# Fitting a minibinder to phage tail assembly chaperone G

How do you cover a surface that is both greasy and polar? Our target, phage tail assembly chaperone G from Planococcus, presents helices that mix hydrocarbon side chains with amides and hydroxyls, beside an acidic loop. Burying hydrocarbon is favorable, but polar groups stripped of water need new partners.

The target: MRKLVIRIYTEGKIKKFTAPRFVSWDTFNKTMVMQKEFDSDAPNEVVLPKCYPLVCSIFGHQFTVEQLEQGYDIKEILIKTSEALNYVISTADLSNRGEVVPFEGRRKRSSKTYINRG

Our starting minibinder, 83 residues long: MSLEEKKEELRRKFEEKVEKARRMGVSEEELEELRRLLEEDLARAKSIGEAEILYMFKTNNVLLLIRAARADEAAEEARAAAQ

Every structure and binding change here is a computer prediction rather than an observation. We compare each variant with the parent, the best design so far.

## Glu40 to Leu

We begin on the binder's second helix, where Glu40 has no lasting contact with the target. With leucine, predicted affinity falls, so we keep the starting design. The variant cannot be placed reliably, and the contacts offer no explanation.

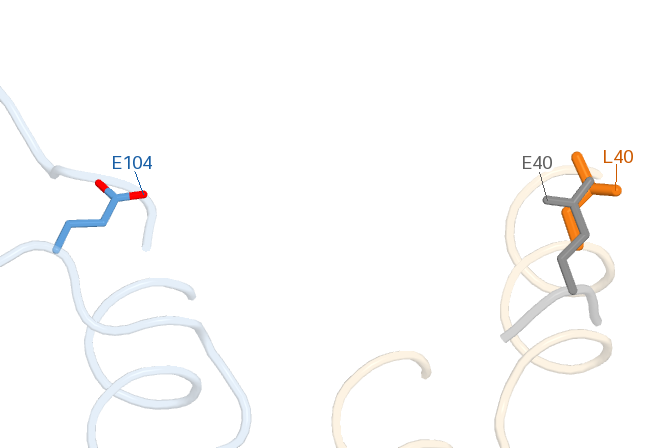
Glu40 to Leu near target Glu104, with the old side chain gray, the new one orange and the target's residues blue. Here and below, any dashes link polar atoms that lie close in one sampled model; only those that persist from model to model count as bonds in the text.

## Phe57 to Met

On the third helix, Phe57 rests against the target's Asn86, Ile89 and Ser90. Methionine outperforms it in silico and gives us a new parent. Met57 keeps those partners, reaches target Pro102 and makes a backbone hydrogen bond to Asn86. The binder shifts, and its Asn61 also bonds to Asn86. A flexible chain may settle against this helix more easily than a ring.

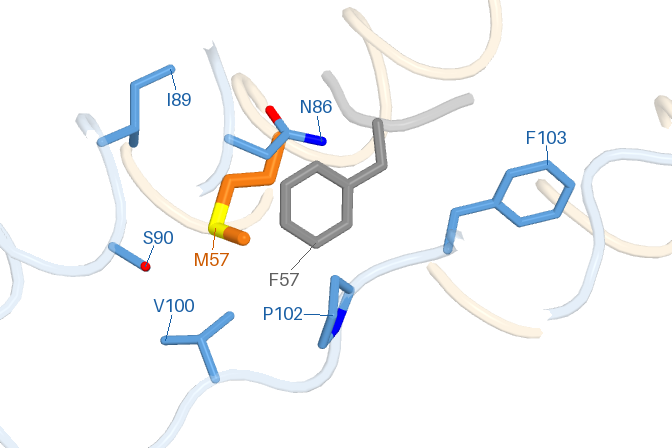
Phe57 to Met, with target Asn86, Ile89, Ser90 and Pro102.

## Arg67 to Asn

Further along that binder helix, Arg67 hydrogen-bonds to the target backbone at Glu37, Phe38, Ser40 and Ala42, bonds to Asn44, and lies against Phe38 and Val47. Predicted affinity falls sharply with asparagine. No dependable binding geometry emerges; the short amide probably cannot span arginine's network.

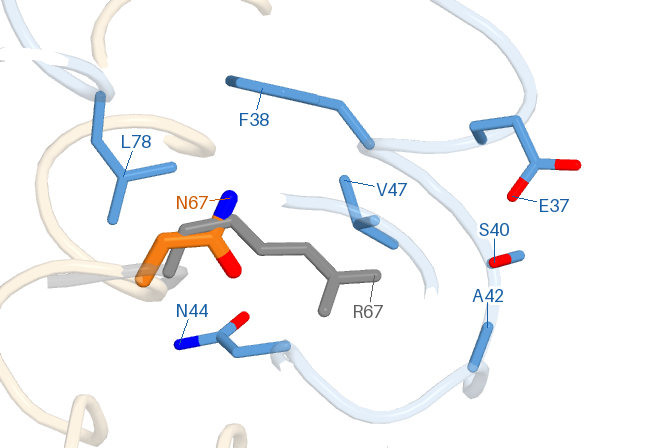
Arg67 to Asn, overlaid on the parent's pose beside target Glu37, Phe38, Ser40 and Ala42.

## Arg67 to Tyr

Now tyrosine replaces the same backbone-binding arginine. This variant underperforms badly in silico, and its placement is uncertain. Bulk seems insufficient: a hydroxyl cannot donate the spread of hydrogen bonds that a guanidinium group can.

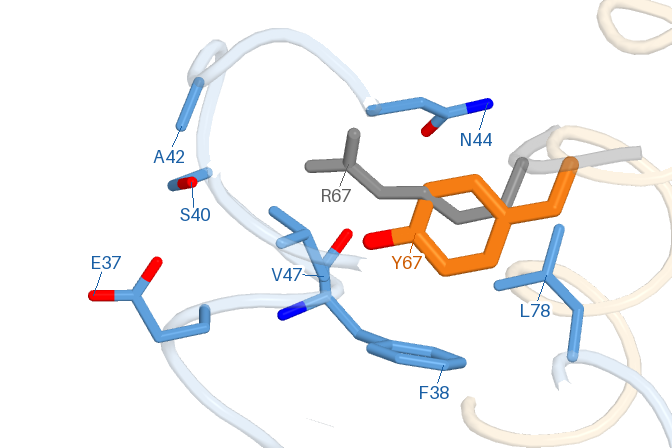
Arg67 to Tyr, overlaid on the parent's pose beside target Phe38, Asn44 and Val47.

## Glu30 to Lys

Here we reverse a charge on the second helix, where Glu30 has no regular target partner. Predicted affinity is essentially unchanged. The binder moves, but lysine finds no partner either, and we keep glutamate.

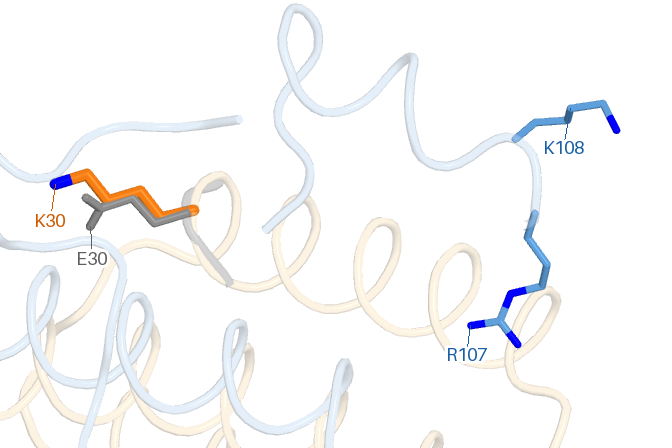
Glu30 to Lys, with target Arg107 and Lys108.

## Met57 to Tyr

We return to Met57, which touches target Asn86, Ile89, Ser90 and Pro102. In silico, tyrosine underperforms. It retains only Asn86 and Ile89, and as the pose shifts, binder Asn60 stops leaning on target Gln35 and binder Asn61 loses its bond to Asn86. Both rings tried here trail methionine, suggesting that flexibility matters.

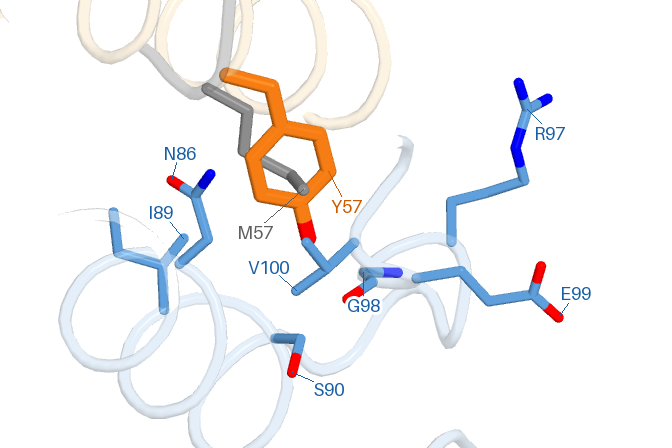
Met57 to Tyr, with target Asn86, Ile89 and Ser90.

## Asn60 to Tyr

Asn60, on the third helix, sits against target Gln35 and hydrogen-bonds to both it and Asn86. The substitution brings a steep fall in predicted affinity. The complex is no longer well defined, plausibly because a large ring cannot replace a compact amide bridging two others.

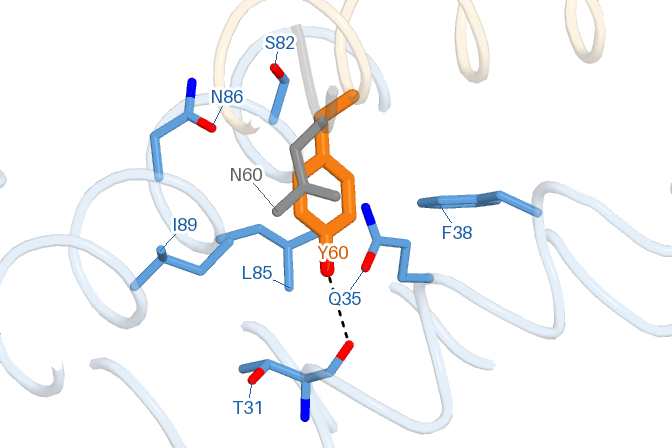
Asn60 to Tyr, with target Gln35, Leu85 and Asn86.

## Ala71 to Ser

Late in the third helix, Ala71 just grazes target Asn44. Serine leaves predicted affinity about level, so alanine stays. In a shifted pose, serine only brushes target Asn44 and Leu78, apparently too lightly to matter.

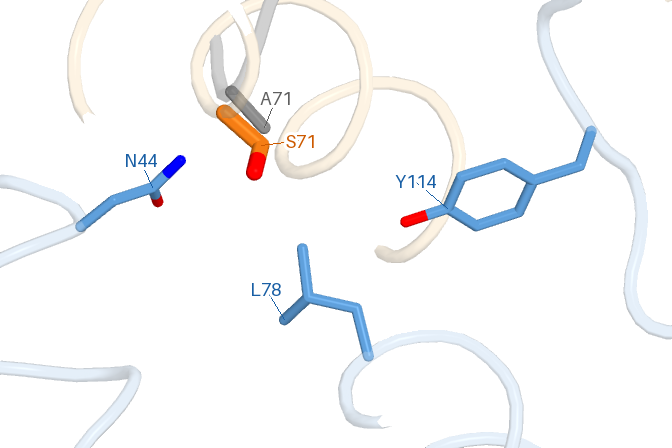
Ala71 to Ser, with target Asn44, Leu78 and Tyr114.

## Glu33 to Gly

In the parent, Glu33 on the second helix forms a salt bridge with target Arg106. The variant performs about equally in silico and is not kept. The pose changes and the bridge disappears, so that ion pair probably contributes little.

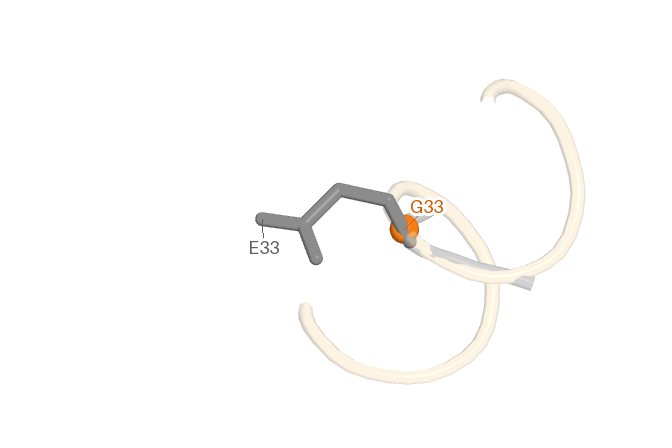
Glu33 to Gly, with the parent binder overlaid on the variant's pose.

## Glu50 to Ala

Early in the third helix, Glu50 makes glancing contact with target Arg97. Predicted affinity holds steady with alanine, and the parent stands. Ala50 skims target Glu99 and Val100, while repositioning brings binder Ile53 against Val100, apparently for no net benefit.

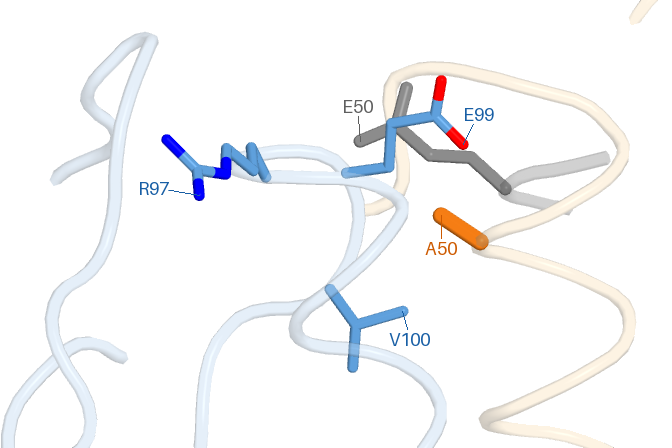
Glu50 to Ala, with target Arg97, Glu99 and Val100.

## Leu64 to Tyr

Leu64, midway along the third helix, covers target Leu78, Ile79 and Ser82. With tyrosine, predicted affinity rises substantially, and this becomes the parent. The ring touches the same residues, while the binder shifts and its Arg67 gains a hydrogen bond to target Ser40. Fuller coverage of this largely hydrophobic patch, better seating of the arginine, or both could explain the gain.

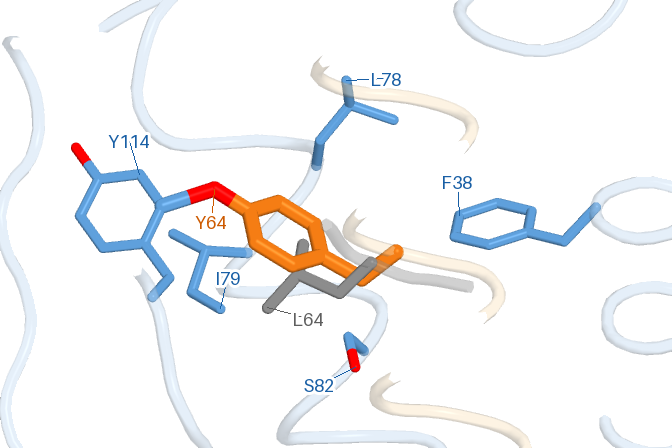
Leu64 to Tyr, with target Phe38, Leu78, Ile79 and Ser82.

## Ile53 to Arg

Ile53, also on the third helix, lies against target Ile89 and Asp93. Arginine roughly ties with it in silico, so we retain isoleucine. In the adjusted pose, arginine keeps Ile89, perhaps through its hydrocarbon stem, but forms no salt bridge with Asp93.

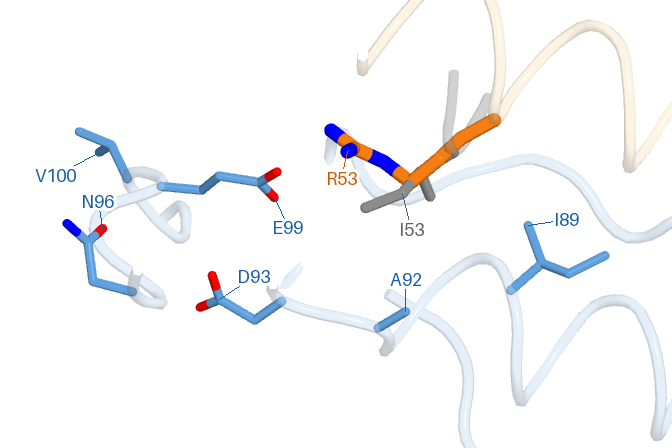
Ile53 to Arg, with target Ile89, Asp93 and Glu99.

## Leu63 to Ala

One turn from the binder's Arg67, Leu63 presses against target Phe38 and Asp39. Predicted affinity rises on trimming it, and we carry alanine forward. Ala63 keeps both neighbors as the binder resettles. Binder Lys20 trades its bonds with target Asp39 for a salt bridge to Asp41, and binder Glu50 pairs with target Arg97. Target Ser82 gains a backbone hydrogen bond from binder Asn60 but loses contact with Tyr64. The smaller side chain may let the whole helix seat better.

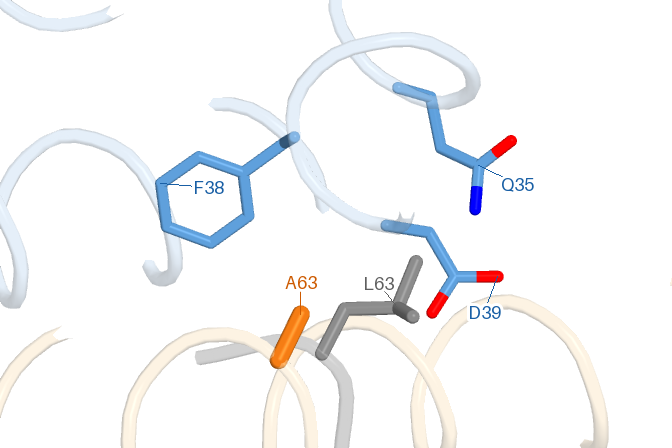
Leu63 to Ala, with target Gln35, Phe38 and Asp39.

## Arg67 to Phe

In this parent, Arg67 holds its hydrogen-bond network and lies along target Phe38, Val47 and Leu78. Phenylalanine underperforms by a wide margin in silico. It touches those residues and Asn44, but the hydrogen bonds vanish. The shifted binder also loses Glu50's salt bridge, Met57's backbone bond and Ala63's contact with target Asp39. As with asparagine and tyrosine, the missing guanidinium is the likely cause.

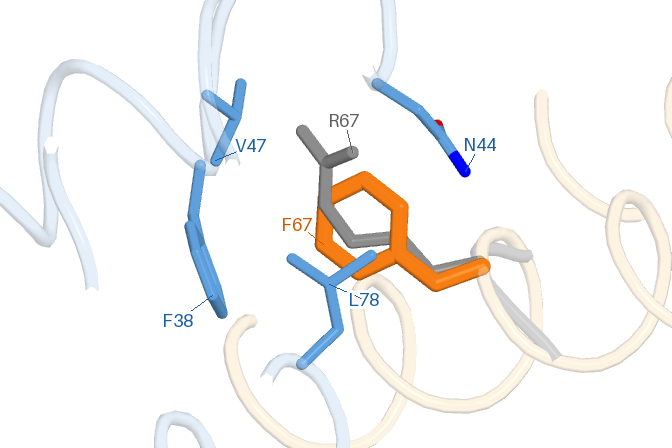
Arg67 to Phe, with the parent overlaid on the variant's pose beside target Phe38, Asn44, Val47 and Leu78.

## Asn61 to Arg

From the third helix, Asn61 hydrogen-bonds to target Asn86. Predicted affinity falls heavily with arginine. It merely brushes target Ile79 and Ser82, and binder Asp72 loses its close packing with target Lys75. The longer chain probably cannot reproduce the amide's short-range bond.

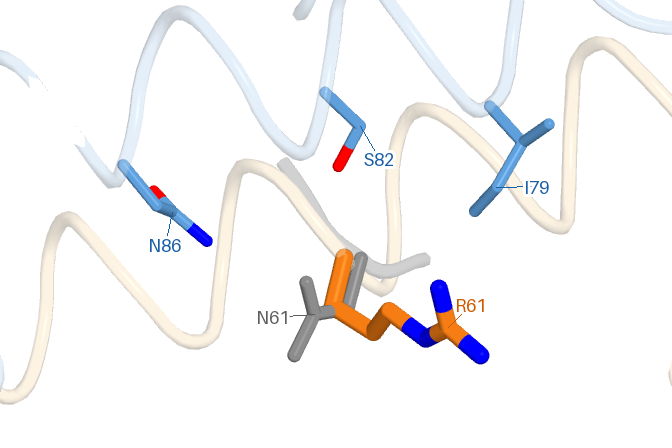
Asn61 to Arg, with target Ile79, Ser82 and Asn86.

## Asp72 to Trp

Asp72, late in the third helix, nestles against target Lys75 in a salt bridge. The tryptophan variant underperforms in silico. Its ring finds no stable contact, and binder Glu50 loses its bridge to target Arg97, so lost charge pairing is a plausible cause.

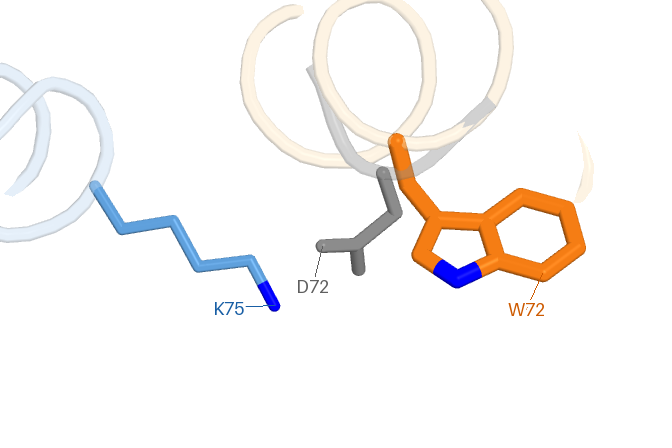
Asp72 to Trp, with target Lys75.

## Phe57 to Met, Leu63 to Ala and Leu64 to Tyr together

The best design overall carries these three substitutions: MSLEEKKEELRRKFEEKVEKARRMGVSEEELEELRRLLEEDLARAKSIGEAEILYMMKTNNVAYLIRAARADEAAEEARAAAQ

It far outperforms the start in silico, and its interface is predicted with confidence.

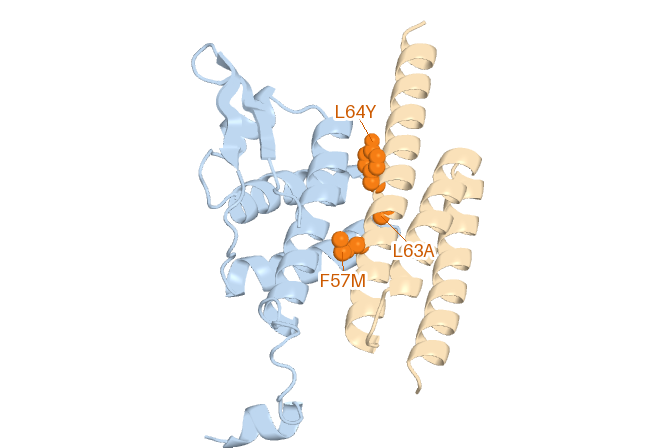
The final complex, target pale blue and binder pale orange, with the substituted Met57, Ala63 and Tyr64 as orange spheres.

So what does this target want? The predictions favor an interface carried by the binder's third helix. Arg67 grips the target backbone between Glu37 and Ala42, while compact amides at 60 and 61 satisfy target Asn86, with Asn60 also bonding to Gln35. Around them, the predictions favor flexible methionine at 57, a small residue at 63, and tyrosine at 64 against target Phe38, Leu78 and Ile79.

Binder Ile53 and Met56 cover target Ile89. At the edges, binder Lys17, Lys20, Glu50 and Asp72 pair with target Asp39, Asp41, Arg97 and Lys75, respectively, though not every modelled salt bridge need matter. To preserve predicted affinity, avoid replacing Arg67, putting rings at 57, enlarging either asparagine, or trading the binder's acids at 40 and 72 for hydrophobic side chains.